Target: NIF system FeS cluster assembly NifU C-terminal domain-containing protein from Dehalococcoidia bacterium (possibly a single domain of it).

Target sequence: MTTNTDPGIDNILRNVQVVAASEGGSIEFIEAAGSKLVIEYTPGVNEECPECVPTHDLIKMMMKTSVSVHAPYITEIEVR

Starting nanobody (VHH), numbered sequentially: QVQLVESGGGLVQAGGSLRLSCAASGRTRSLIPVGWFRQAPGKEREFVAAILGFNGITYYADSVKGRFTISRDNAKNTVYLQMNSLKPEDTAVYYCAASHKLKRVNDEDYYSYWGQGTQVTVSS

All structures and binding outcomes described here are computational predictions rather than measurements.

## Step 1: R29N

The predicted effect of R29N, in CDR1, is strongly unfavorable for binding. Binder Arg29 only grazes target Ser22, and the variant cannot be placed reliably on the target. So light a contact does not explain the loss, although arginine's length or positive charge may matter. The starting design remains the incumbent.

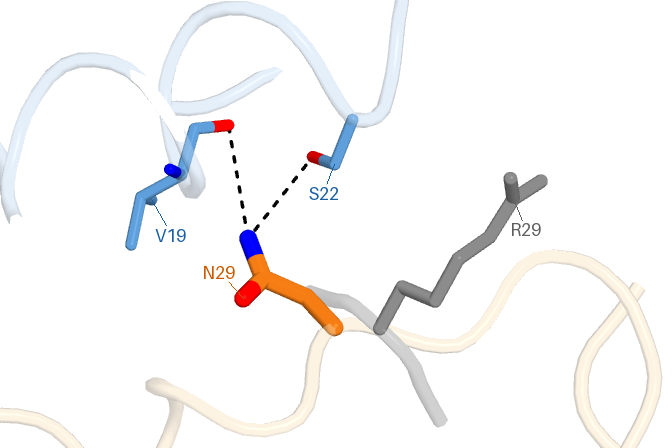
R29N near target Val19 and Ser22, with the old side chain in gray, the new one in orange and target residues in blue. Throughout, dashed lines are the polar contacts of just the one model drawn; the text follows the consensus of the predictions, so the two can differ.

## Step 2: S30E/I57V

S30E/I57V yields a binder predicted to grip the target far less firmly than the incumbent. Binder Ser30 (CDR1) lies at the edge of target Ser22, Glu23 and Cys52, while Ile57 (CDR2) rests against helical Thr65 and Val69. The variant has no well-defined binding mode. Glutamate may be repelled by Glu23, and valine may shorten a hydrophobic contact, but the two effects cannot be separated. Neither mutation is kept.

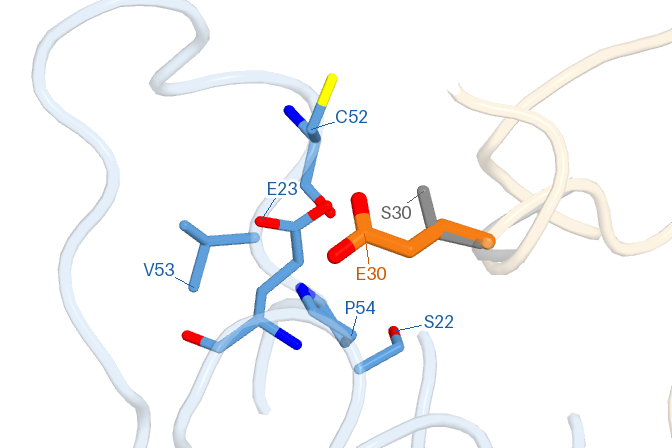
S30E, overlaid on the earlier pose, with target Ser22, Glu23, Cys52 and Pro54.

## Step 3: F54L

Modeling suggests that F54L, in CDR2, costs the binder much of its affinity. The incumbent's phenyl ring lies against target Asn15, Val16, Val19 and Met62, a largely nonpolar helical surface. With leucine, no dependable complex emerges. Hydrophobicity alone seems insufficient here, perhaps because a branched side chain cannot cover the surface as a flat ring does. Phe54 stays.

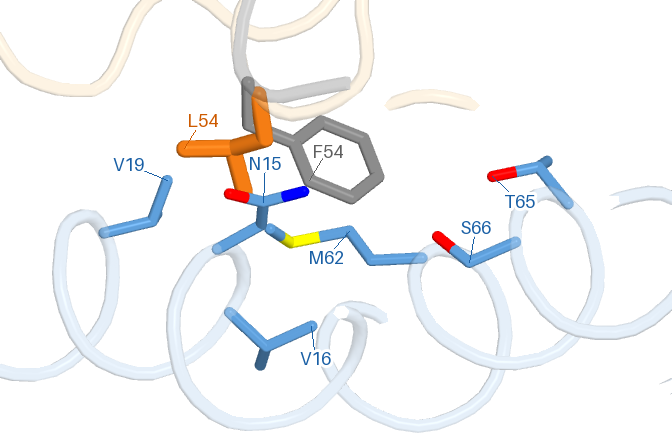
F54L, overlaid on the earlier pose, with target Asn15, Val16, Val19 and Met62.

## Step 4: S30D

The S30D variant's predicted grip is far looser than the incumbent's, and its position on the target is uncertain. As in step 2, a carboxylate replaces a small hydroxyl near target Glu23, which makes charge repulsion plausible. An acidic residue at binder position 30 is thus enough to cause a large loss without any change at 57. Ser30 is retained.

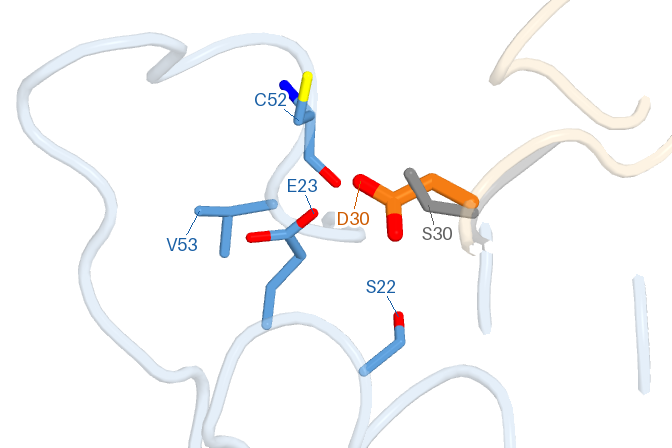
S30D, overlaid on the earlier pose, with target Ser22, Glu23 and Cys52.

## Step 5: K103D

Taken on its own, K103D in CDR3 appears to favor binding in the model. Binder Lys103 forms a salt bridge with target Asp57, whereas the aspartate merely brushes target Met61. These contacts do not account for the gain, but they show that a modeled salt bridge can be dispensable. The variant becomes the incumbent.

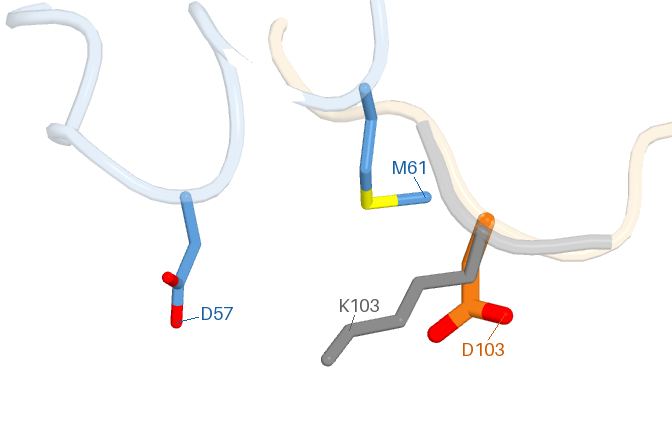
K103D with target Asp57 and Met61.

## Step 6: H100Y/K101R

H100Y/K101R, both in CDR3, is predicted to benefit binding relative to the incumbent. Binder His100 contacts target Cys52, and the larger tyrosine ring extends that contact to Glu51. Position 101 stays positively charged and in marginal contact with target Leu58. The broader ring is a plausible source of the gain, though neither mutation is tested alone. Both are carried forward.

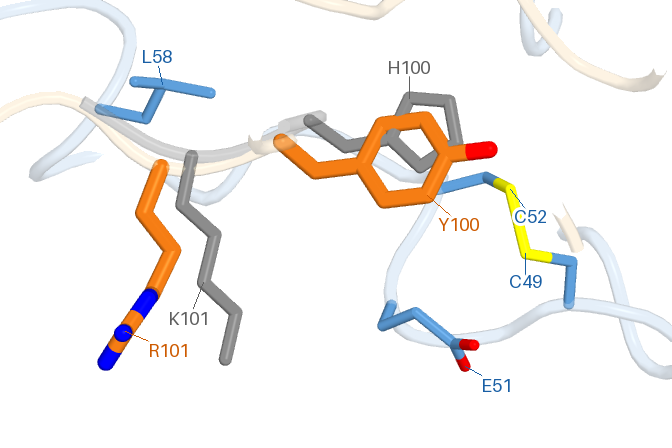
H100Y and K101R with target Cys49, Glu51, Cys52 and Leu58.

## Step 7: R29L

The computed effect of R29L is strongly unfavorable. Binder Arg29 now skims target Val19 and Ser22, and the leucine variant finds no convincing placement. Polar and nonpolar replacements have both fared poorly, suggesting that arginine supports the CDR1 conformation or complements nearby acidic residues in a way its direct contacts do not reveal. Arg29 stays.

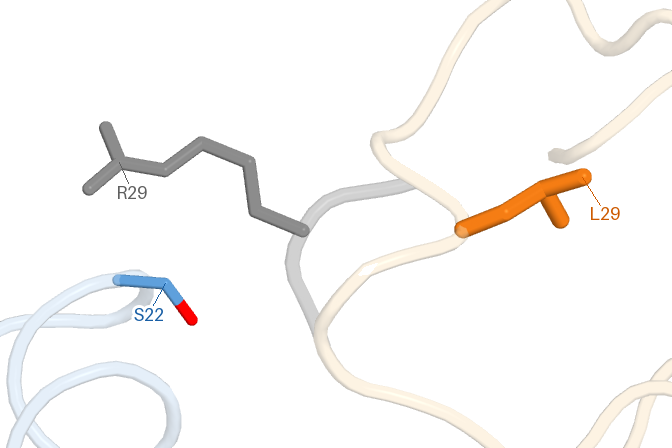
R29L, overlaid on the earlier pose, with target Ser22.

## Step 8: F54Y

F54Y yields a binder expected to hold the target less firmly than the incumbent. The ring keeps target Val16, Val19 and Met62, and the tyrosine gains hydrogen bonds to Thr65 and the Met62 backbone. However, contact with Asn15 disappears, as does a hydrogen bond from binder Ser30 to the target Cys52 backbone. Accommodating the hydroxyl may shift the binder enough to outweigh the new bonds. The loss is milder than with leucine, consistent with a preference for an aromatic ring, and Phe54 is retained.

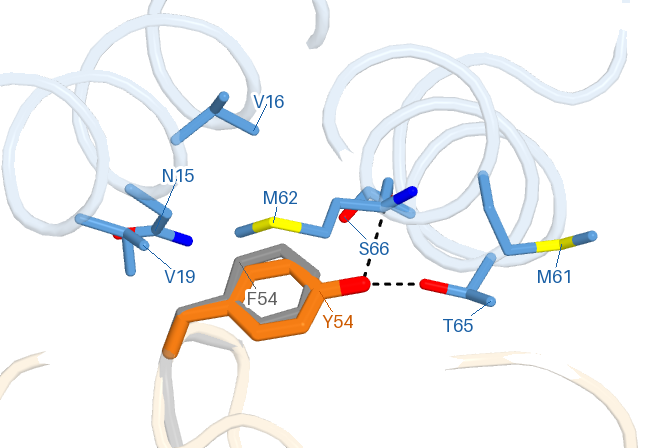
F54Y with target Asn15, Val16, Val19, Met62 and Thr65.

## Step 9: I32V

Modeling suggests that the binder gains affinity upon I32V, in CDR1. Isoleucine contacts target Val19, Leu58 and Met62, while valine keeps Leu58 and Met62 but gives up Val19. Binder Ser30 also comes to rest against target Pro54. Removing a methyl group may let the loop settle more closely while preserving a nonpolar contact. I32V joins the incumbent.

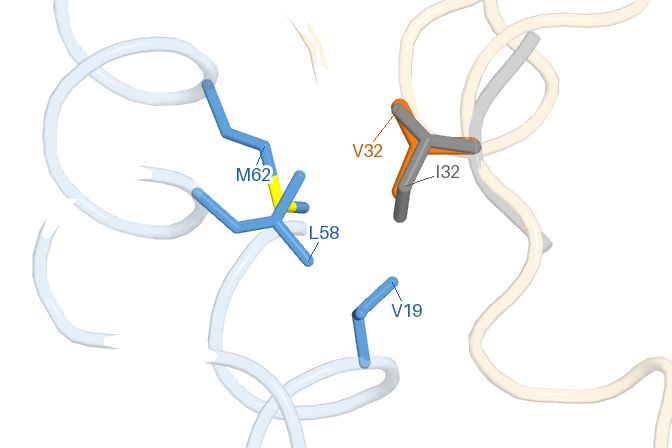
I32V with target Val19, Leu58 and Met62.

## Step 10: V32W/L102M

The V32W/L102M variant's modeled grip is far looser than before. In the incumbent, binder Val32 meets target Leu58 and Met62, and Leu102 (CDR3) meets Met61 and Met62. The variant has no trustworthy bound arrangement. Tryptophan could crowd a site that favors valine over isoleucine, but the more flexible methionine may also contribute. Both mutations are discarded.

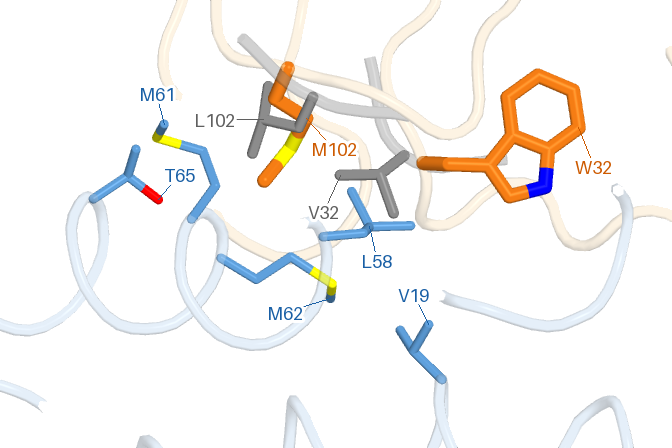
V32W and L102M with target Val19, Leu58, Met61 and Met62.

## Step 11: Y113E

Taken on its own, Y113E in CDR3 appears to strongly disfavor binding in the model. Binder Tyr113 lightly touches target Glu51, whereas glutamate makes no persistent contact with the target. Binder Arg27 also loses its contact with target Cys49. Repulsion from Glu51, or loss of the ring's support for neighboring loops, could be responsible. Tyr113 stays.

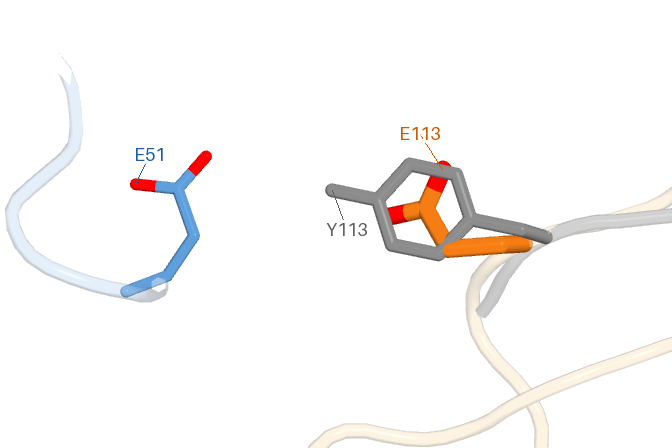
Y113E with target Glu51.

## Step 12: Y100R

Y100R is predicted to be roughly neutral for binding. Arginine keeps the contact with target Cys52 but loses Glu51, forming no salt bridge despite the opposite charges. Elsewhere, binder Val32 gains target Val19, while binder Arg27 loses target Cys49. These changes may offset one another, and position 100 apparently need not be aromatic. The incumbent keeps Tyr100.

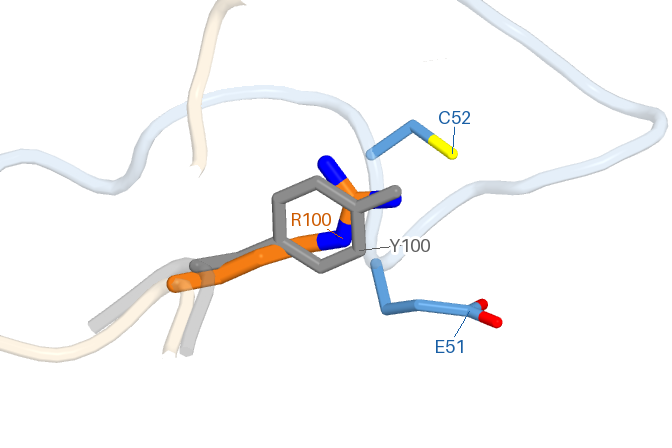
Y100R with target Glu51 and Cys52.

## Step 13: R27S

The predicted effect of R27S, in CDR1, is strongly unfavorable. Binder Arg27 forms salt bridges with target loop residues Glu23 and Glu48 and lies against Cys49 and Cys52. Serine keeps only Cys52. Binder Ser30 gains a hydrogen bond to target Ser22 but leaves Pro54, and binder Phe54 loses target Asn15. The long, cationic side chain probably anchors CDR1 between the glutamates, and it is retained.

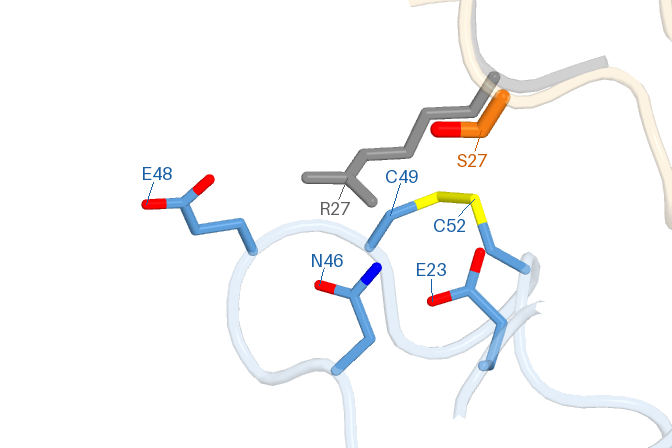
R27S with target Glu23, Glu48, Cys49 and Cys52.

## Step 14: G53L

G53L, in CDR2, yields a binder predicted to grip the target more firmly than the incumbent. Neither glycine nor leucine makes lasting contact with the target, so the contacts offer no explanation. Replacing a flexible glycine might steady the loop between binder Leu52 and Phe54. The mutation is carried forward.

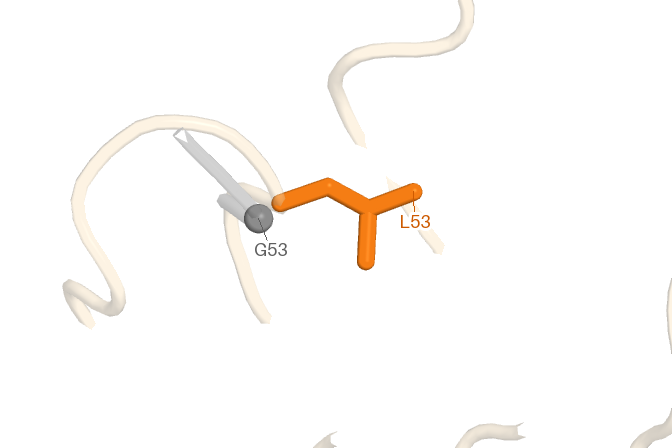
G53L, with no target residue close enough to be drawn.

## Step 15: S30T/N55Y

Modeling suggests a large loss of affinity upon S30T/N55Y. Binder Thr30 preserves serine's hydrogen bond to the target Cys52 backbone and its contact with Pro54. In CDR2, Asn55 hydrogen-bonds to target Thr65 and Ser66, whereas tyrosine bonds to the backbone of Met61 and Met62 and leans on those residues and Thr65.

Binder Arg27, Arg29 and Arg101 gain contacts with target Glu23, Ser22 and Glu51, respectively. However, Arg27 loses the Glu48 salt bridge and Cys49, and binder Val32 loses target Met62. The bulky tyrosine may displace the binder, though its effect is not isolated. Neither mutation is kept.

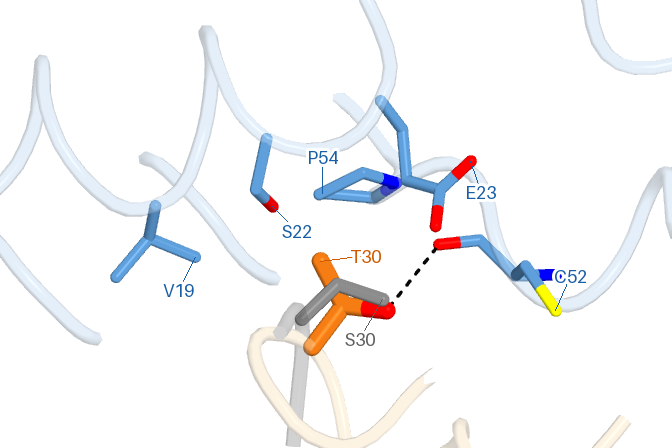
S30T with target Ser22, Glu23, Cys52 and Pro54.

## Step 16: F54T

The F54T variant's computed grip is far looser than the incumbent's. Binder Phe54 covers target Asn15, Val16 and Met62, and with threonine the model cannot settle on a complex. A small, polar side chain presumably leaves this surface unfilled, in keeping with the apparent need for a ring. Phe54 stays.

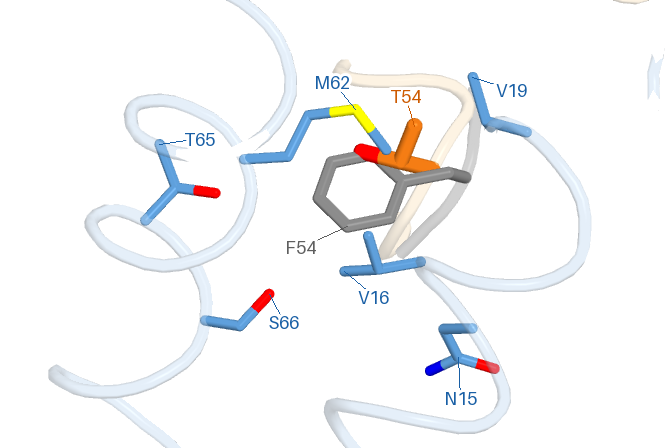
F54T, overlaid on the earlier pose, with target Asn15, Val16, Val19 and Met62.

## Final design and target preferences

The best design is the incumbent from step 14, carrying I32V/G53L/H100Y/K101R/K103D. It is predicted to bind far better than the starting nanobody, with a confidently modeled interface.

Final sequence: QVQLVESGGGLVQAGGSLRLSCAASGRTRSLVPVGWFRQAPGKEREFVAAILLFNGITYYADSVKGRFTISRDNAKNTVYLQMNSLKPEDTAVYYCAASYRLDRVNDEDYYSYWGQGTQVTVSS

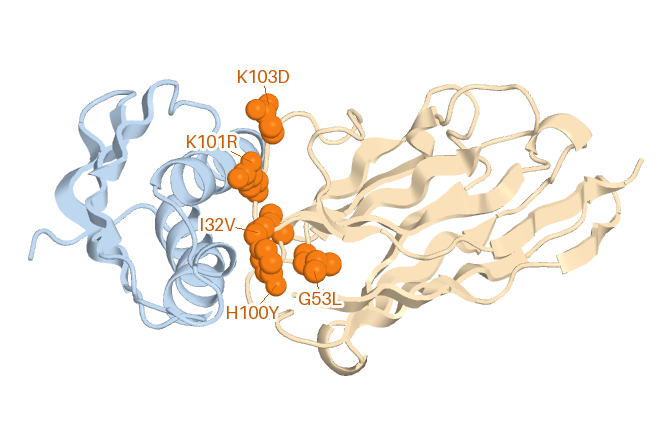
The final complex, with the target in pale blue, the binder in pale orange and side chains that differ from the start as orange spheres.

On the target's helical face, the predictions favor closely fitted nonpolar side chains. Binder position 54 prefers phenylalanine against Asn15, Val16 and Met62, and position 32 prefers valine against Leu58 and Met62. Binder Leu102 covers Met61 and Met62, Leu52 and Ile57 meet Thr65, and Asn55 hydrogen-bonds to Thr65 and Ser66, although none of these is varied alone.

Around the target's acidic, cysteine-containing region, the predictions favor binder Arg27 bridging Glu23 and Glu48, a small neutral Ser30 bonded to the Cys52 backbone, and tyrosine or arginine at 100 against Cys52. In the final model, binder Tyr113 hydrogen-bonds to Glu51, and framework Gln1 to the Glu48 backbone. Binder Arg29, Leu53 and Asp103 are also favored despite little or no direct contact.

The predictions argue against acidic residues at binder positions 30 and 113, against replacing Arg27 or Arg29 with shorter neutral residues, and against leucine, threonine or tyrosine at 54. Added bulk at 32 or 55 is suspect, on the evidence of paired mutations only. New hydrogen bonds appear to be a poor trade when they come at the expense of the existing fit.